# Side-chain replacements in a nanobody against a tyrosine–tRNA ligase domain

The target is the S4 RNA-binding domain of *Streptococcus pneumoniae* tyrosine–tRNA ligase.

Target sequence: NNIVELLVSSGIVNSKRQAREDVQNGAIYVNGDRIQDLDYVLSDADKLENELTVIRRGKKKYFVLTY

Starting nanobody, numbered sequentially along the chain: QWQLVESGGGLVQAGGSLRLSCTASGFTLSDYDMGWYRQTAGNEREWVALIFLEVFTFYADSVKGRFTISRDNAKNTVYLQMNSLKPEDTAVYYCTAMAAPDDSDVPDRYWGQGTPVTVSS

This is the structural model for those sequences.
């Protein structure tokens, strides 16, 4: 699924509306890279050590997706 | 002015070691997540080592166990210790600061100019 759906299903953002807004506004980082493409889909390249992805929301909110 | 300056690159024989340094001026490194990337000719930059929240470190599979990222906040510097070097590690190595959020007038990612590393067989 795309970044918007992932942010909601993982609980990082509470609604698709807020998730789209956060992505568009540049508040979402995947492994340190700002992602502003609403259709972006995480791939194996986004898995650090094949185990996890670090998502940052805004300045200081860090989340870890495990696989 | 905001600068990241890499140093410590050079020519080394396979099996050798190098320590790369990246010193920030104009800003405080401890406010940022940091990383090292590398680039070979004709390819995109690839991540090598990352450090989040000052302490959580991650390594690309190709370097895990041989490379160590660390930081010295008193010297405003991040390091990459590279041991057991292989010819495949030959690249230009770039330090990056993963920028402060929206309420800053700095870029969302800032790069140094790079330091070349050549590992001969």
């Amino acid at each position: 699924n795309n970044i918007v759906e992932l942010l909601v299903s993982s609980g990082i953002v509470n609604s698709k509306r807020q998730a789209r807004e956060d992505v568009q506004n540049g508040a979402i980082y995947v492994n340190g890279d700002r992602i502003q493409d609403l259709d972006y889909v995480l791939s194996d390249a986004d898995k650090l050590e094949n185990e996890l992805t670090v998502i940052r929301r805004g300045k200081k909110k860090y989340f870890v997706l495990t696989y | 002015q905001w600068q990241l300056v890499e140093s410590g690159g050079g020519l080394v024989q396979a099996g050798g070691s190098l320590r790369l340094s990246c010193t920030a001026s104009g800003f405080t490194l401890s406010d940022y997540d940091m990383g090292w990337y590398r680039q070979t000719a004709g390819n995109e930059r690839e991540w090598v080592a990352l450090i989040f929240l000052e302490v959580f470190t991650f390594y690309a599979d190709s370097v895990k166990g041989r490379f160590t990222i660390s930081r010295d906040n008193a010297k405003n510097t991040v390091y990459l210790q590279m041991n057991s070097l292989k010819p495949e590690d030959t690249a230009v190595y770039y330090c990056t600061a993963m920028a402060a959020p929206d309420d800053s007038d700095v870029p969302d990612r800032y790069w140094g100019q790079g330091t070349p590393v050549t590992v001969s067989s």

Every structure and binding outcome here is a computed prediction, not a measurement.

## Step 1: D33→E and D108→I

The binder's D33, in CDR1, hydrogen-bonds to and rests against target Y62, while D108 in CDR3 forms a salt bridge with target R34. With D33→E and D108→I, the variant ranks below the starting design. It has no reliable pose, so the lost charge pair is only a possible cause.

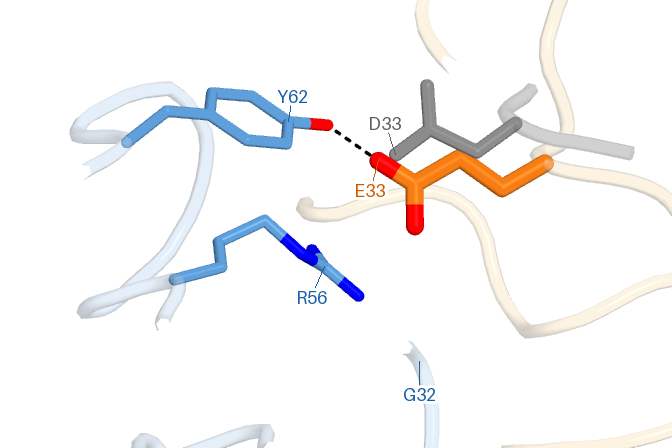
D33→E near target G32, R56 and Y62, with the old side chain gray, the new one orange and target residues blue. Dashes in these pictures mark polar contacts in a single prediction; only those that persist from model to model count as bonds in the text.

## Step 2: F52→D and R109→S

F52→D removes a CDR2 ring that touches target N31, V54 and Y62, and R109→S removes a CDR3 salt bridge to target D33. The modelled interface deteriorates. The binder cannot be placed with confidence, but a carboxylate probably suits that largely nonpolar patch poorly.

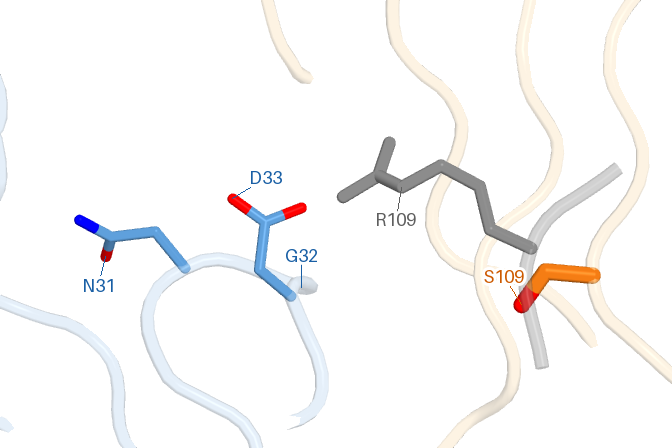
R109→S, laid onto the earlier pose, near target N31, G32 and D33.

## Step 3: D102→T and D108→E

In CDR3, D102 only grazes target G26 and A27, and D108 pairs with target R34. After D102→T and D108→E the ranking is about the same, so neither is kept. T102 stays marginal and E108 retains the salt bridge, suggesting that either acid can reach R34.

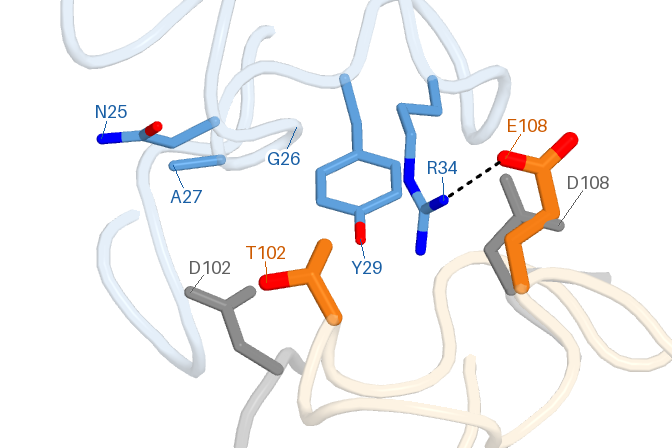
D102→T and D108→E near target N25, G26, A27, Y29 and R34.

## Step 4: D102→M

D102→M alone changes the binder residue that skims target G26 and A27. This variant scores about level with the start and is set aside. Methionine settles against A27, a contact that apparently adds little.

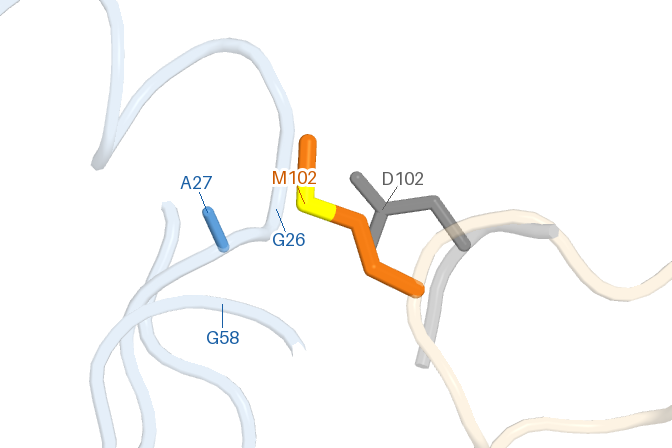
D102→M beside target G26, A27 and G58.

## Step 5: D33→A and F52→S

D33→A and F52→S shorten binder side chains that both meet target Y62. The design ranks worse. No dependable pose emerges, though the smaller residues plausibly leave the tyrosine poorly covered.

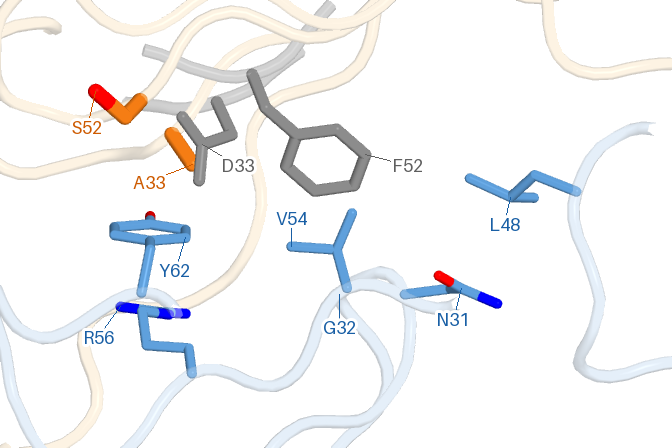
F52→S and D33→A near target N31, V54, R56 and Y62.

## Step 6: F52→N and R109→N

F52→N and R109→N put amides in place of the ring on target V54 and Y62 and the charge facing target D33. The result scores below the start. Its placement is uncertain, and lost packing, lost charge or both could be responsible.

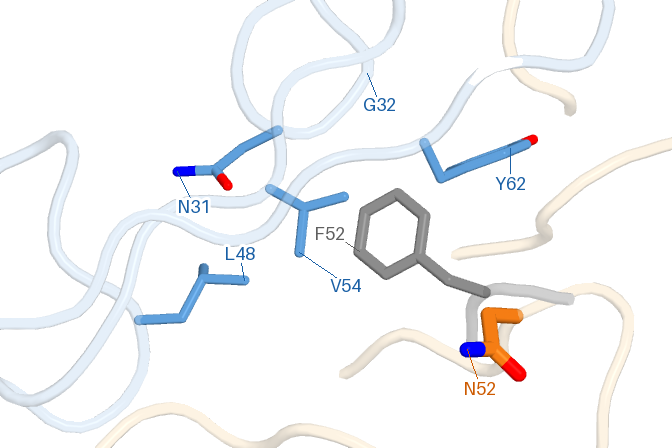
F52→N, overlaid on the earlier pose, near target N31, V54 and Y62.

## Step 7: Y59→L and R109→K

Y59 in CDR2 hydrogen-bonds through its backbone to target E49, and R109 pairs with target D33. Y59→L and R109→K leave the ranking essentially unchanged, so the start remains the best design so far. Both interactions survive, as expected for a backbone bond and a conserved charge, although framework K64 stops packing against E49.

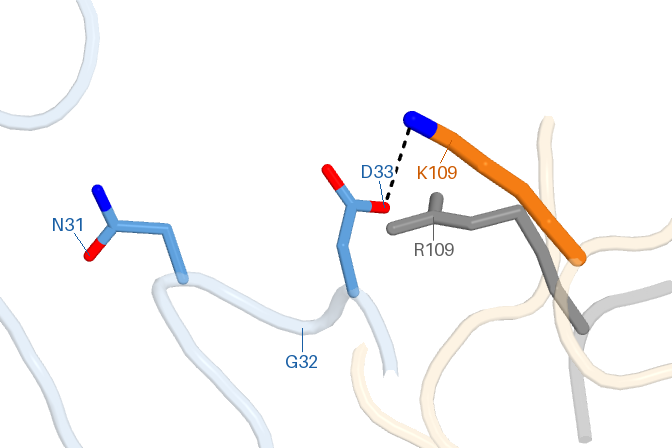
R109→K beside target N31, G32 and D33.

## Step 8: M98→L

M98→L alters the CDR3 residue lying against target G32. The modelled interface improves, and L98 is carried forward. Leucine keeps that contact, while binder D102 gains a salt bridge to target R34. The branched side chain may seat the loop differently.

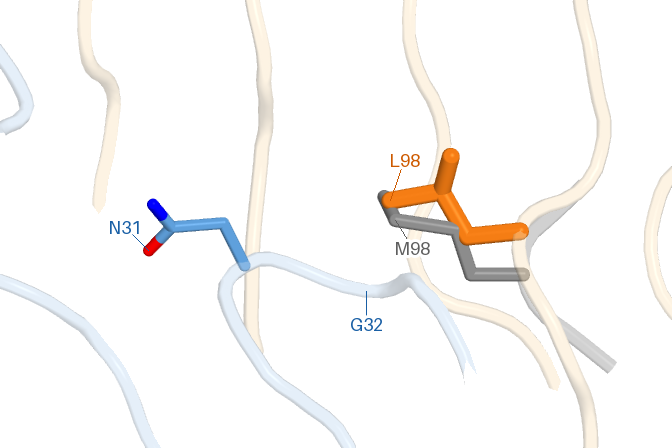
M98→L beside target N31 and G32.

## Step 9: A100→G and D102→R

In CDR3, the backbone of A100 hydrogen-bonds to target Y29, and D102 now pairs with target R34. With A100→G and D102→R the design ranks higher, and both are kept.

The G100 backbone bonds to R34 as well as Y29. R102 lies against target N25 and hydrogen-bonds to its backbone, and binder A99 gains packing with target D33 and R34. Glycine's flexibility and arginine's reach may both help, but their effects cannot be separated.

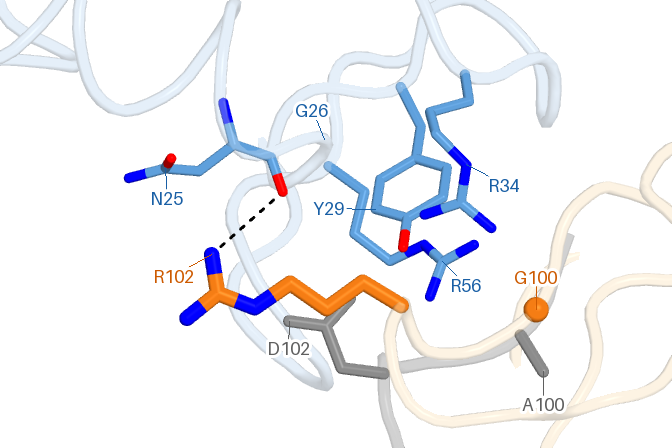
D102→R and A100→G near target N25, G26, Y29 and R34.

## Step 10: F58→M and L98→M

F58 in CDR2 covers target L48, E49, L52 and V54, and L98 touches target G32. F58→M with L98→M scores below the best design so far. M98 still meets G32, but M58 misses E49. Binder L50 and F52 lose L48, and F52 also loses target N31, which may outweigh new contacts from binder W47, V55 and F56.

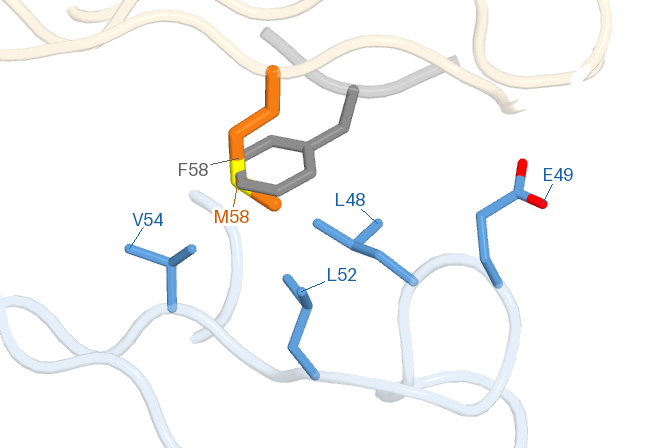
F58→M against target L48, E49, L52 and V54.

## Step 11: D33→T and F58→E

Binder D33 now pairs with target R56 besides bonding to Y62, and F58 covers the patch around target L48. Under D33→T and F58→E, the modelled interface deteriorates sharply. There is no trustworthy pose, but the variant gives up a salt bridge and probably puts an acid beside nonpolar residues and target E49.

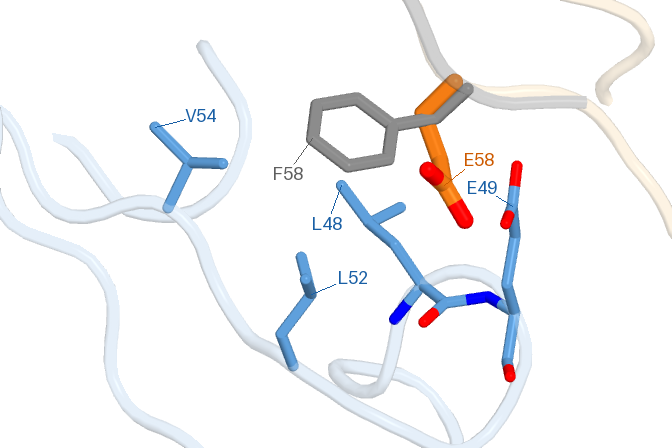
F58→E, laid onto the earlier pose, near target L48, E49, L52 and V54.

## Step 12: F52→I and R109→N

F52 spans target N31, L48, V54 and Y62, while R109 pairs with target D33. The variant carrying F52→I and R109→N ranks far lower. Isoleucine reaches only V54 and Y62, and asparagine offers D33 a neutral hydrogen bond. Narrower packing and weaker electrostatics are both likely costs.

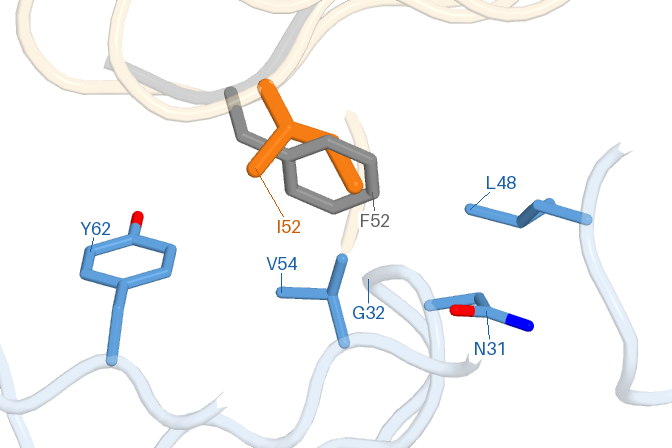
F52→I near target N31, L48, V54 and Y62.

## Step 13: L98→T and A99→N

L98 rests on target G32. Its CDR3 neighbour A99 nestles among target Y29, D33 and R34, with backbone hydrogen bonds to G32 and R56. L98→T and A99→N together rank far worse. The pose is unresolved, though asparagine may crowd the space that alanine fills.

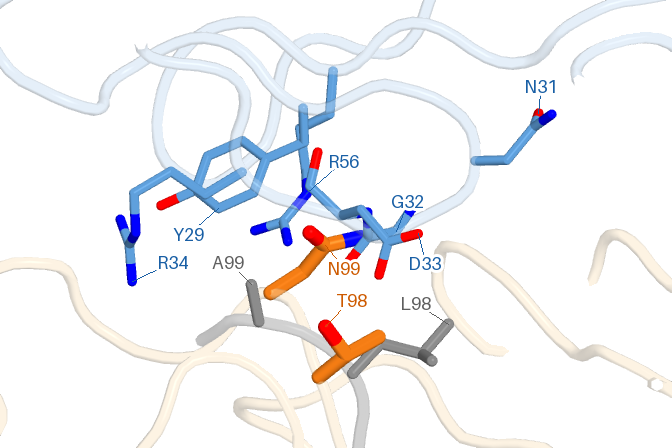
A99→N and L98→T, overlaid on the earlier pose, near target Y29, G32, D33 and R34.

## Step 14: Y32→F and L53→G

Y32 in CDR1 has no steady contact with the target, whereas L53 in CDR2 leans on target Y62. With Y32→F and L53→G, the variant scores above the best design so far and takes its place.

F32 still makes no lasting contact, but the G53 backbone hydrogen-bonds to Y62, which binder F56 now touches too. Target E49 trades binder F58 and Y59 for framework W47 and D61. Glycine may let CDR2 resettle, although a contribution from F32 cannot be excluded.

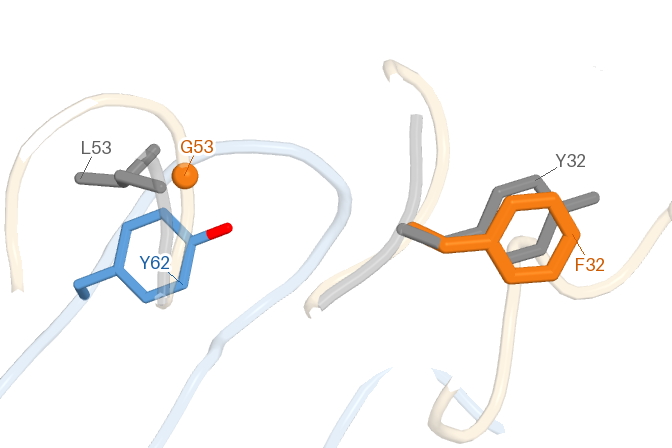
L53→G and Y32→F with target Y62.

## Step 15: F58→M and L98→M

The pair F58→M and L98→M returns, with F58 now on target L48, L52 and V54, and L98 on target G32. The design ranks better, and both replacements are carried forward.

M58 touches L48, E49 and L52, and M98 keeps G32. Binder F52 picks up L48, while binder F56 moves from target Y62 to V54 and V64. The same pair ranks lower in step 10, so context matters: the replacements of step 14 may free F56 to cover the valine that position 58 leaves.

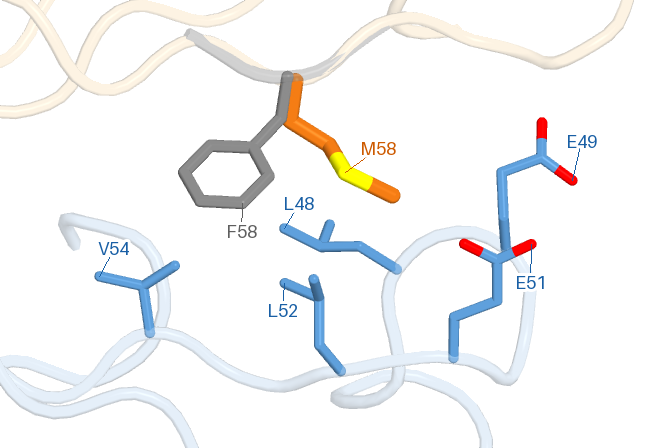
F58→M near target L48, E49, E51, L52 and V54.

## Step 16: L50→V and M58→F

L50 in CDR2 touches target L48, and M58 lies across target L48, E49 and L52. L50→V with M58→F scores far below the best design so far. Valine seems too short to reach L48, and the restored ring takes target V54 while binder F56 loses both V54 and V64. Either loss could matter.

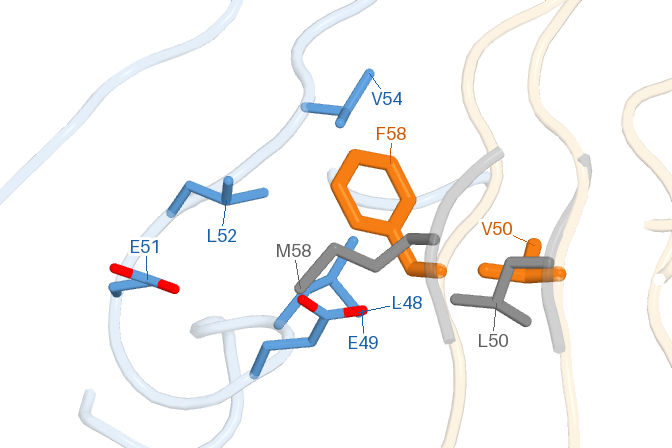
M58→F and L50→V near target L48, E49, L52 and V54.

## Step 17: Y59→N and A99→T

Y59 now only brushes target E49, while A99 remains among target Y29, D33 and R34. After Y59→N and A99→T, the design ranks lower. N59 stays peripheral. T99 adds a hydrogen bond to the target G32 backbone but loses the D33 packing and the bond to target R56, making it the likelier cause.

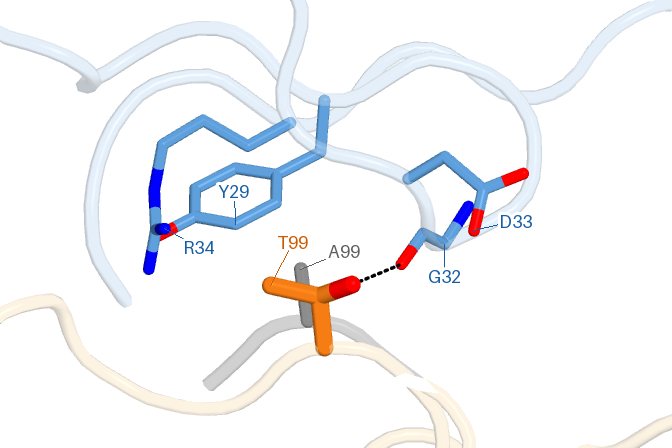
A99→T among target Y29, G32, D33 and R34.

## Step 18: A99→V

A99→V alone enlarges the side chain facing target Y29, D33 and R34. The modelled interface deteriorates greatly. Valine keeps the backbone bonds but loses D33, and farther away binder F52 loses target L48 and M58 loses target E49. The extra bulk probably shifts the whole binder.

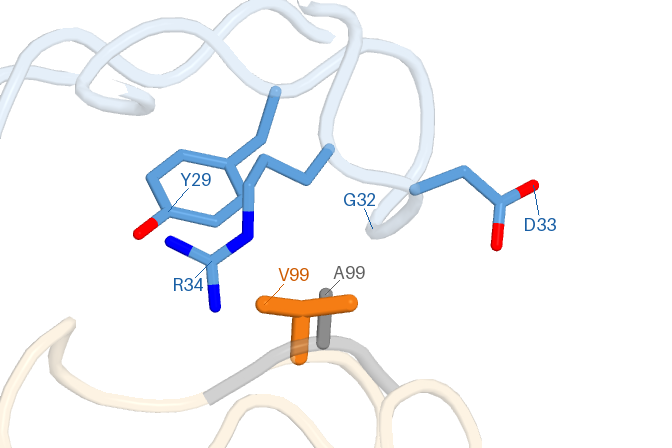
A99→V among target Y29, G32, D33 and R34.

## Step 19: F52→Y and A99→T

F52→Y adds a hydroxyl to the ring on target N31, L48, V54 and Y62, and A99→T adds a branch beside target Y29 and D33. The variant ranks far worse. Without a credible pose, contacts cannot explain the drop, though crowding at position 99 would fit the earlier steps.

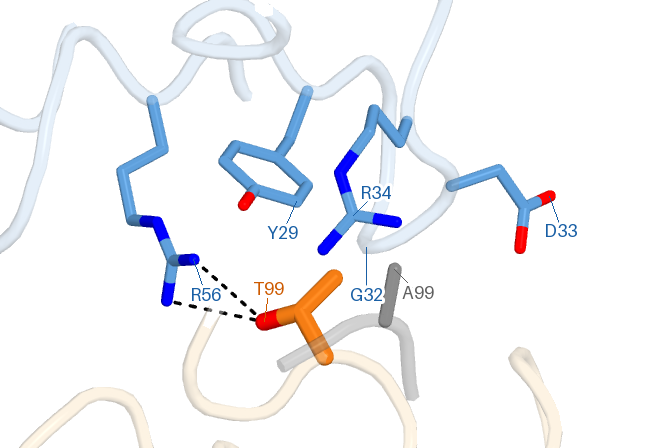
A99→T near target Y29, G32, D33, R34 and R56.

## The final design and what the target favors

The best design overall comes from step 15. It ranks far above the start, with a confidently predicted interface, and carries Y32→F, L53→G, F58→M, A100→G and D102→R. Position 98 is methionine again.

Final sequence: QWQLVESGGGLVQAGGSLRLSCTASGFTLSDFDMGWYRQTAGNEREWVALIFGEVFTMYADSVKGRFTISRDNAKNTVYLQMNSLKPEDTAVYYCTAMAGPRDSDVPDRYWGQGTPVTVSS

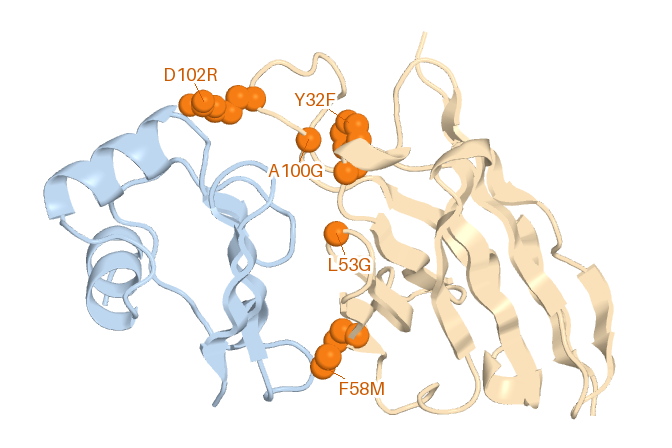
The final complex, with the target pale blue, the binder pale orange and side chains that differ from the start as orange spheres.

The predictions favor broad nonpolar cover of target L48, L52, V54 and Y62, supplied by binder W47, L50, F52, F56 and M58. Every variant lacking F52 ranks lower, though each carries a second replacement. Methionine at 58, together with M98, is favored only once G53 and F32 are present.

Near target Y29 and G32 to R34, the models favor a close-fitting CDR3 backbone, with alanine at 99, methionine or leucine at 98, and G100 paired with R102. Complementary charges complete the interface: binder D33 faces target R56, an acid at 108 faces target R34, and a base at 109 faces target D33.

The predictions argue most directly against extra bulk at 99. On the evidence of paired replacements, they also disfavor polar or smaller residues at 52, an acid at 58, a shorter side chain at 50 and the loss of those charge pairs.